# Designing an antibody against the trigger factor PPIase domain

The target is the FKBP-type PPIase domain of trigger factor from Clostridium botulinum.

Target sequence: GNIAIIDFKGFVDGEAFEGGEGTDYPLEIGSGTFIDNFEEQLVGLAIGDKKEVNVTFPENYGKEELNAKPAMFEVTVKGIKVKELP

Starting antibody Fv, with heavy and light chains each numbered sequentially: VH: EVQLVESGGGLVQPGGSLRLSCAASGFNFELFYMNWVRQAPGKGLEWVGEIELDVNDYTTHYAESVKGRFTISRDDSKNSLYLQMNSLKTEDTAVYYCARLLKNGVLLGNEPYLQDPWGQGTTVTVSS VL: DIVMTQTPLSLSVTPGQPASISCKSSQSLVDSSRLNLLNWVLQKPGQSPQRLIYEAKDRDSGVPDRFSGSGSGTDFTLKISRVEAEDVGVYYCMQSLEPSTFGQGTKLEIK

Co-folded model of the target and the binder:
């Protein structure tokens, strides 16, 4: 449910990679938009919180340089919007 | 699999109205901006407009050629996108497509989100 | 609005020969994560458009490796190393940095 507004920067083998960075990105927790359990690791964070999120790209992600690679994302929570349920 | 199916096209006179629908399946519709794109006979693709998410208060944007006459809306509970077309002109004659128009493939989740299919389109003919 | 300019607008190619299409944008298509948000879309005769290339260089699933995209910033190129009969259609570049805009299209025909 909730929408987290985040900044993130991802690293594979200690190096920042193309497309692994975003600012003020709206992400609904549980959406499946991000890989692995990325979104689950944001549960319980408050505005201003920072976290090192560790995930692994799927084997069949579709980008050879990222397939099956472990990645670390530096995430900052910039905002939270509670999604009202119908 | 990701599918987008347009409907509601037809023949209408200048000054008339039509409402197009797009049924989406195979992805979490509520998490993606949605777009309408059209193609006049023998012409190239023309972006018509987009609608953002609930978190953005469903903000819409339109090409200048349709602003004030067309309205995009969505119903996330029905996985449906709509285009209300009013004050239609002969130059609005086109095949209308709905599309996600994904921005990038990284961090969009599993493989289905890397694919960005278009619907088959629905034909609108504005003629006397 | 970001203006997308394609050249040429029409190509006639002998089967087995290479083809190259240029796309130039009125402003940089590089986003904050250093991605070039440029797509190539093919519309085959009688069909809906389909994306071939995203992020300037990455092929969509099922797209043959004879298609390659390159370029950055404002200048982009789609190359087909050996044109085949099924490659006929109209190729569009499309930017996705802002609300999407399309190039004029390049019609590819077999000579």
């Amino acid at each position: 449910g909730n929408i987290a507004i985040i900044d993130f920067k991802g690293f594979v083998d200690g190096e920042a990679f193309e497309g692994g960075e975003g600012t003020d990105y709206p992400l609904e927790i549980g959406s499946g938009t991000f890989i692995d359990n990325f979104e689950e690791q944001l549960v319980g964070l408050a505005i201003g919180d920072k976290k090192e999120v560790n995930v692994t790209f799927p084997e069949n992600y579709g980008k050879e340089e990222l397939n099956a690679k472990p990645a670390m994302f530096e995430v900052t929570v910039k905002g939270i919007k509670v999604k009202e349920l119908p | 699999e990701v599918q987008l199916v347009e409907s509601g096209g037809g023949l209408v006179q200048p000054g008339g109205s039509l409402r197009l629908s797009c049924a989406a399946s195979g992805f979490n519709f509520e998490l993606f901006y949605m777009n309408w794109v059209r193609q006049a006979p023998g012409k190239g693709l023309e972006w018509v407009g987009e609608i953002e998410l609930d978190v953005n208060d469903y903000t819409t944007h339109y090409a200048e050629s349709v602003k004030g006459r067309f309205t995009i809306s969505r119903d996330d509970s029905k996985n449906s996108l709509y285009l209300q077309m009013n004050s239609l002109k002969t130059e609005d004659t086109a095949v209308y497509y709905c599309a996600r128009l994904l921005k990038n493939g990284v961090l969009l989740g599993n493989e289905p989100y890397l694919q960005d299919p278009w619907g088959q389109g629905t034909t609108v003919t504005v003629s006397s | 609005d970001i203006v997308m300019t394609q050249t040429p607008l029409s190509l006639s190619v002998t089967p087995g020969q290479p083809a190259s299409i240029s796309c130039k944008s009125s402003q940089s298509l590089v986003d904050s994560s250093r991605l070039n948000l440029l797509n190539w879309v093919l519309q085959k005769p009688g069909q809906s458009p389909q994306r071939l290339i995203y992020e300037a260089k990455d092929r969509d699933s099922g797209v043959p490796d004879r298609f390659s995209g390159s370029g950055s910033g404002t200048d982009f190129t789609l190359k087909i190393s050996r044109v085949e009969a099924e490659d006929v259609g109209v190729y569009y570049c499309m930017q996705s940095l802002e609300p999407s805009t399309f190039g004029q299209g390049t019609k590819l025909e077999i000579k």

All structures here are computed, and all outcomes are predictions drawn from their interfaces rather than measurements.

1. Are heavy L107S, L108S and N110V, all in CDR-H3, expected to increase affinity? No, a decrease is expected relative to the starting design, our first baseline. Two leucines become small, polar serines, and an asparagine becomes nonpolar. Neither design can be placed reliably on the target, so contacts cannot explain the result.

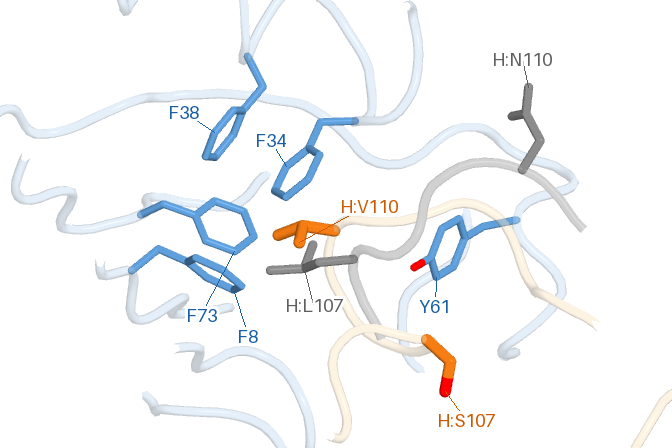
Heavy L107S and N110V near target Phe8, Phe34 and Tyr61, with the old binder overlaid on the new pose, old side chains gray, new ones orange and target residues blue. In every panel, a dashed line is a polar contact in that particular model; only those that persist from model to model count as bonds in the text.

2. Is predicted binding stronger or weaker with heavy L108V and L114V? Weaker. Both CDR-H3 side chains stay hydrophobic but become shorter and branch nearer the backbone. How the antibody sits on the target remains uncertain.

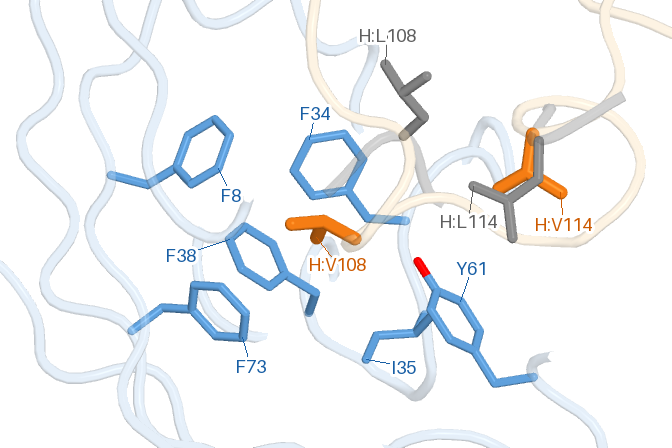
Heavy L108V and L114V with target Phe34, Ile35 and Tyr61.

3. What is the predicted verdict on heavy L31Y and G105K with light S33Y? Unfavorable: weaker binding. The mutations add bulk to CDR-H1, CDR-H3 and CDR-L1, respectively, but there is no dependable pose to show what that bulk meets.

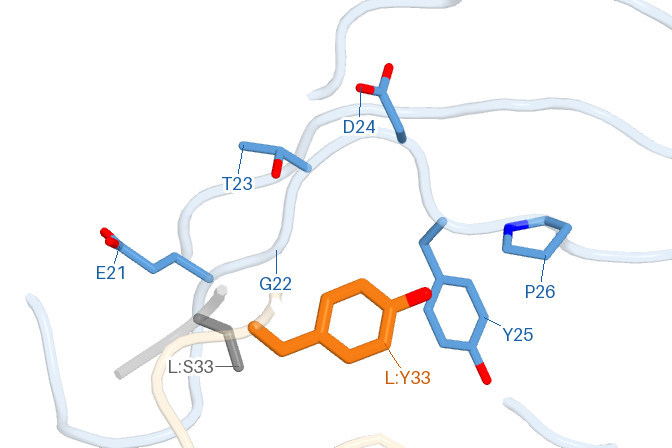
Light S33Y with target Glu21 through Pro26.

4. Are heavy N110F and L114M with light S33H expected to raise affinity? No, it is expected to fall. CDR-H3 gains an aromatic ring and a flexible methionine, and CDR-L1 an imidazole, without settling the binding geometry.

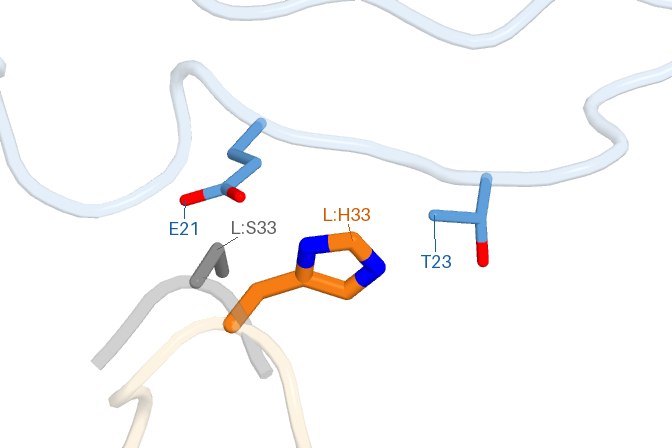
Light S33H with target Glu21 and Thr23.

5. Do heavy L31Y and L107K with light E55D make modelled binding stronger or weaker? Weaker. This design puts a ring in CDR-H1, adds a positive charge to CDR-H3 and shortens an acid in CDR-L2. Its contacts are too uncertain to supply a reason.

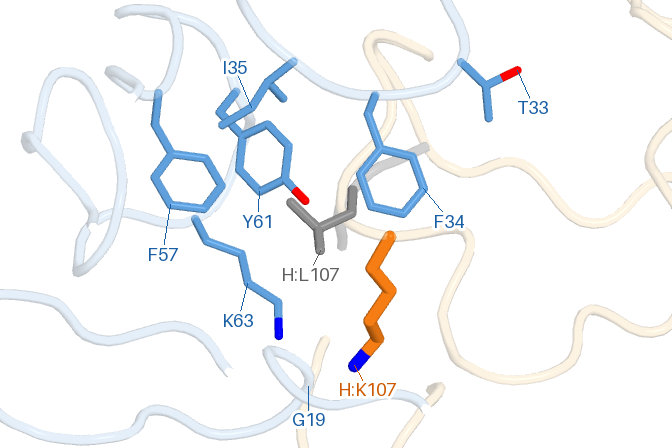
Heavy L107K with target Phe34, Ile35, Phe57 and Tyr61.

6. What is the computed verdict on heavy L31M with light S33H and R34F? Unfavorable: binding weakens. CDR-H1 takes an unbranched side chain, while CDR-L1 gains two rings and loses a positive charge. Again, no trustworthy pose emerges.

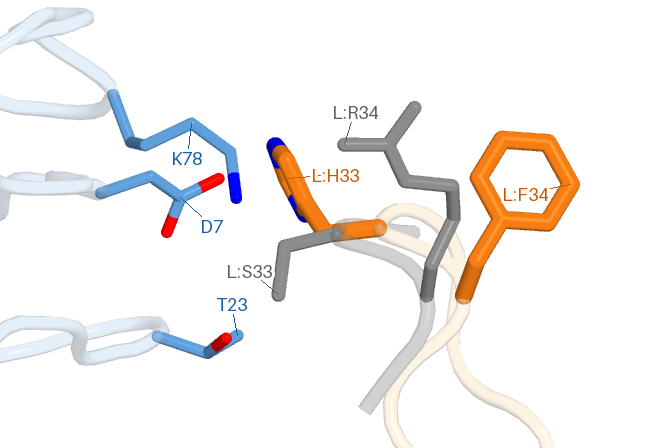
Light S33H and R34F with target Asp7, Thr23 and Lys78.

7. Should we expect higher affinity from heavy Y113N and light L35D? No, lower affinity is expected. An aromatic residue in CDR-H3 and an aliphatic one in CDR-L1 give way to more polar side chains, whose partners cannot be identified.

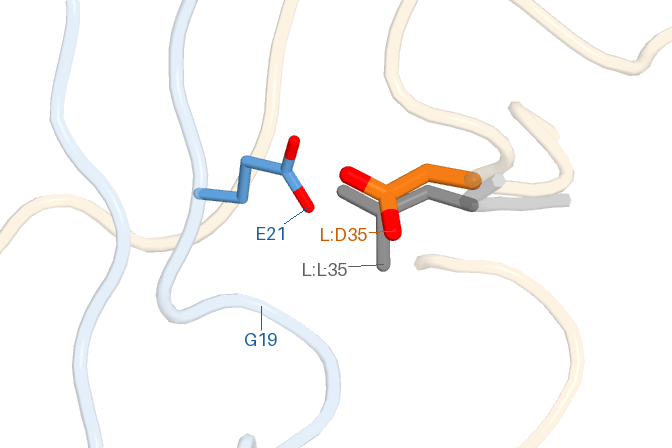
Light L35D with target Gly19 and Glu21.

8. Which word fits predicted binding after light R34Y and L35Y, stronger or weaker? Weaker. Adjacent tyrosines in CDR-L1 could offer both packing and hydrogen bonds, but the antibody's placement stays unresolved.

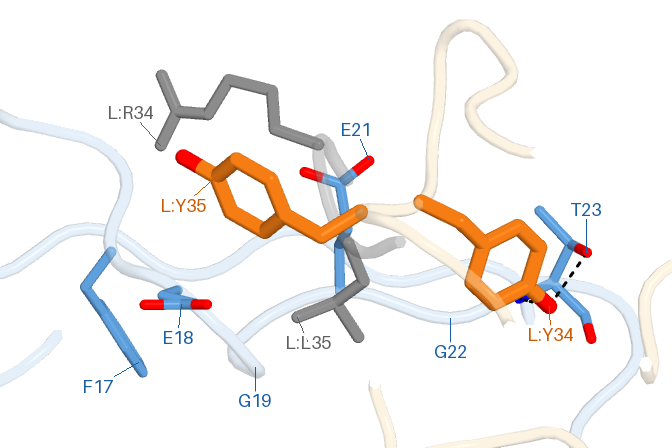
Light R34Y and L35Y with target Phe17, Glu18, Gly19 and Glu21.

9. What is the predicted verdict on heavy N28H and E111H with light R34Q? Unfavorable: weaker binding. CDR-H1 gains a histidine, and CDR-H3 and CDR-L1 each lose a charged residue. There is no reliable interface to interpret, and the starting design remains the baseline.

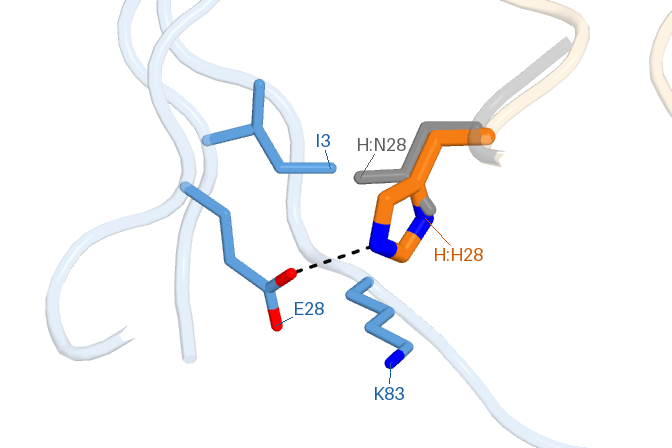
Heavy N28H with target Ile3, Glu28 and Lys83.

10. Are heavy L108W and N110H with light D58Y expected to increase affinity? Yes, a large increase is expected, and this design becomes the baseline. The antibody now has a well-defined pose. In CDR-H3, heavy Trp108 rests against target Tyr25, Thr33 and Phe34, while heavy His110 only grazes target Gly32 and Thr33. In CDR-L2, light Tyr58 lies against target Lys63 and Glu65 and hydrogen-bonds to the latter. The two large rings plausibly anchor separate patches, though no single mutation can take the credit.

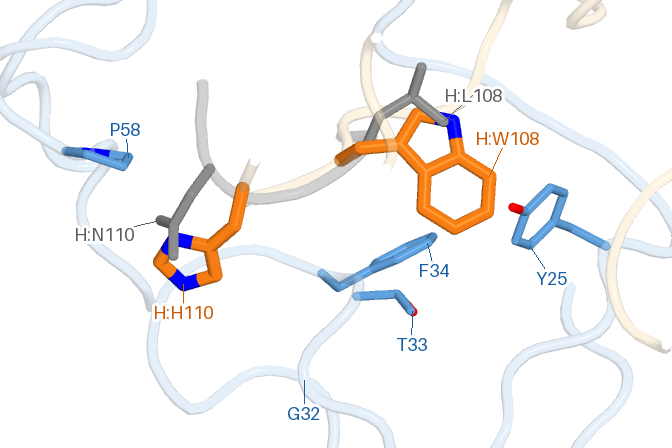
Heavy L108W and N110H with target Tyr25, Gly32, Thr33 and Phe34.

11. Is modelled binding stronger or weaker with heavy N28H and L114K? Stronger, and both mutations join the baseline. In CDR-H1, heavy Asn28 hydrogen-bonds to target Glu28, whereas the histidine sits against target Ser31 and Thr33. In CDR-H3, heavy Leu114 hardly reaches target Tyr61, whereas the lysine packs against it and hydrogen-bonds to its backbone. Lysine's long carbon chain and terminal amine seem suited to this double role. Heavy Val55 also gains contact with target Pro26, so the benefit may have several sources.

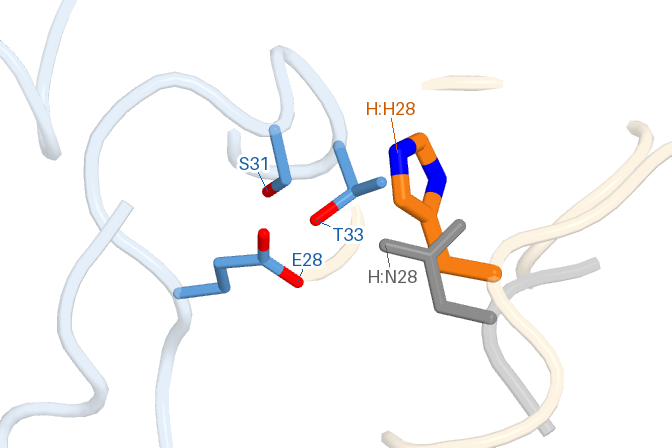
Heavy N28H with target Glu28, Ser31 and Thr33.

12. What is the computed verdict on heavy K114L with light L35G? Very unfavorable: much weaker binding. Restoring heavy Leu114 removes the hydrogen bond and most of the contact with target Tyr61. In CDR-L1, light Leu35 covers target Glu18 and Gly19, which glycine only brushes. Light Ser33 and Arg34 also lose their packing on that stretch, and light Lys57 loses its salt bridge to target Glu18. Light Leu35 may therefore support its neighbors, although the two mutations' effects cannot be separated.

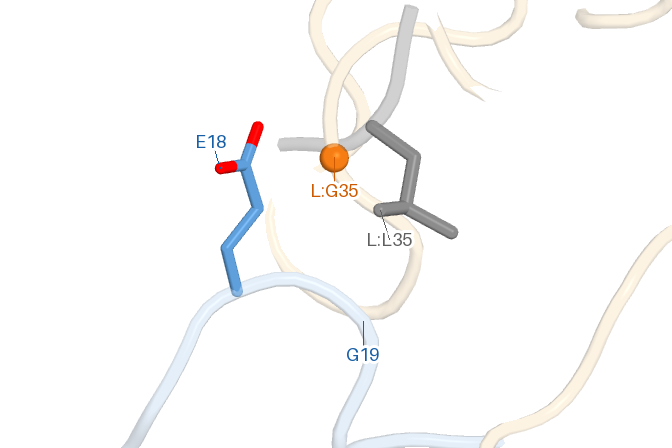
Light L35G with target Glu18 and Gly19.

13. Are heavy L101F and W108F with light P99L expected to raise affinity? Yes, a rise is expected, and all three enter the baseline. Heavy Phe108 keeps the packing against target Thr33 and Phe34 but gives up the hydrogen bond that tryptophan makes to target Tyr25 in the preceding baseline. Heavy position 101 in CDR-H3 and light position 99 in CDR-L3 make no consistent target contact before or after. Elsewhere, heavy Asn104 gains a hydrogen bond to the backbone of target Gly19, while heavy Val55 and Val106 lose contact with target Pro26 and Gly19, respectively. These mixed changes do not clearly explain the gain.

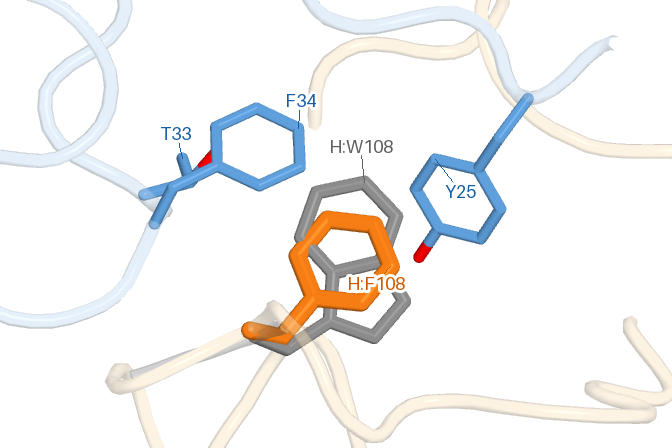
Heavy W108F with target Tyr25, Thr33 and Phe34.

14. Do heavy D54E and L107D make predicted binding stronger or weaker? Weaker. In CDR-H3, heavy Leu107 nestles among target Phe8, Tyr25, Phe34, Phe38 and Phe73, and shares a backbone hydrogen bond with target Ile35. Aspartate makes only a backbone hydrogen bond to target Tyr61, probably because a charge is costly to bury among aromatic rings. Heavy Phe108 takes over the contacts with target Phe8 and Ile35. In CDR-H2, lengthening heavy Asp54 keeps the charge, yet the salt bridge to target Lys81 disappears and nearby packing shifts. Either mutation could account for the decline.

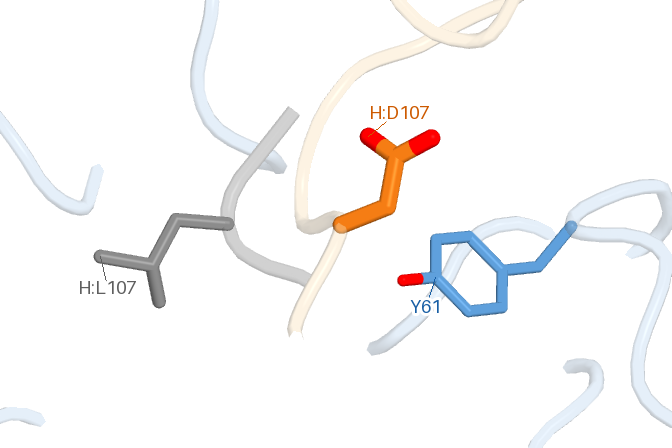
Heavy L107D with target Tyr61.

15. What is the modelled verdict on heavy G109R with light Y58D? Unfavorable: weaker binding. In CDR-H3, heavy Arg109 retains glycine's backbone hydrogen bond with target Thr33, adds bonds to the backbones of target Gly32, Phe34 and Asp36, and leans on that phenylalanine. Light Asp58 forms a salt bridge to target Lys63, but forfeits tyrosine's packing and its hydrogen bond to target Glu65. Heavy His110 also loses its packing on target Thr33, and light Lys57 its bridge to target Glu18. The losses appear to outweigh the new bonds, though the effect of arginine alone is unknown.

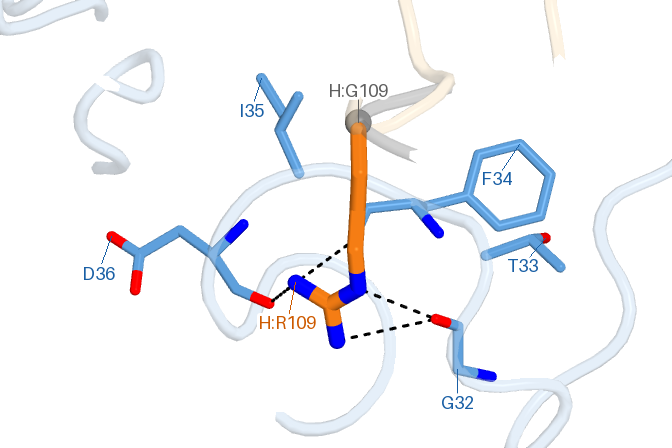
Heavy G109R with target Gly32 through Asp36.

16. Are light S33D and E55G expected to increase affinity? No, a large decrease is expected. In CDR-L1, light Ser33 fits against target Gly19 and Glu21 and shares a backbone hydrogen bond with the glycine. Aspartate loses that bond and brings a negative charge close to target Glu21. In CDR-L2, replacing light Glu55 removes a salt bridge to target Lys63. Heavy Asn104 also loses its hydrogen bonds to target Gly19 and Tyr25, and heavy Val106 its contact with target Phe8. Repulsion and the missing charge pair may both contribute.

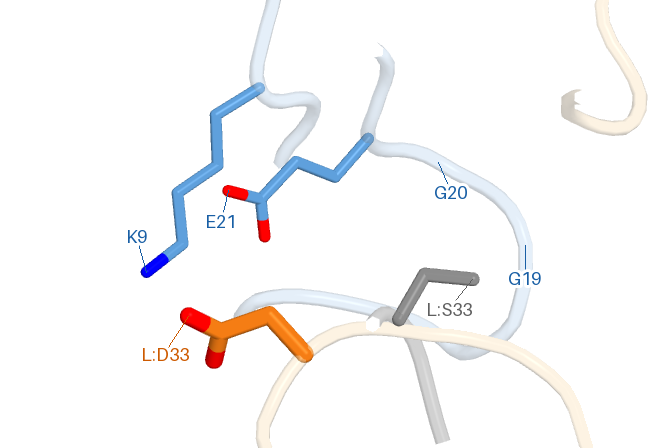
Light S33D with target Lys9, Gly19, Gly20 and Glu21.

Design 13 is the best overall, with a confidently modelled interface and far stronger predicted binding than the start. It carries heavy N28H, L101F, L108F, N110H and L114K, plus light D58Y and P99L.

Final sequence: VH: EVQLVESGGGLVQPGGSLRLSCAASGFHFELFYMNWVRQAPGKGLEWVGEIELDVNDYTTHYAESVKGRFTISRDDSKNSLYLQMNSLKTEDTAVYYCARFLKNGVLFGHEPYKQDPWGQGTTVTVSS VL: DIVMTQTPLSLSVTPGQPASISCKSSQSLVDSSRLNLLNWVLQKPGQSPQRLIYEAKYRDSGVPDRFSGSGSGTDFTLKISRVEAEDVGVYYCMQSLELSTFGQGTKLEIK

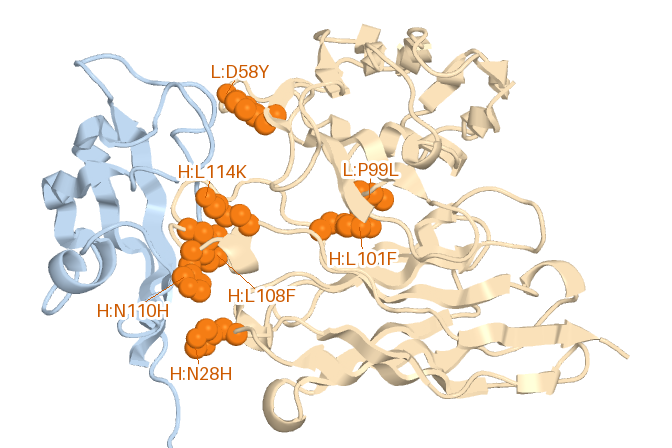
The whole final complex, with the target pale blue, the binder pale orange and side chains that differ from the start as orange spheres.

The predictions favor a hydrophobic CDR-H3 against the target's aromatic residues. Heavy Leu107 occupies the cluster around target Phe34, and heavy Val106 meets target Phe8, Phe17 and Phe57. The better designs have an aromatic ring at heavy position 108, where phenylalanine suffices, and a lysine at heavy position 114 reaching target Tyr61.

Around this core, the predictions favor complementary charges: heavy Asp54 and Glu30 with target Lys81 and Lys83, and light Glu55 and Lys57 with target Lys63 and Glu18. They also favor light Tyr58 across target Lys63 and Glu65, and a small, neutral light Ser33 with a hydrophobic light Leu35 beside target Gly19. Heavy His28 adds a polar contact, hydrogen-bonding to target Glu28 in the final model.

The changes to avoid appear to be a charge at heavy position 107, an acid beside target Glu21, and the loss of the side chains at light positions 35, 55 and 58. Because every design changes several residues at once, each of these preferences is an inference.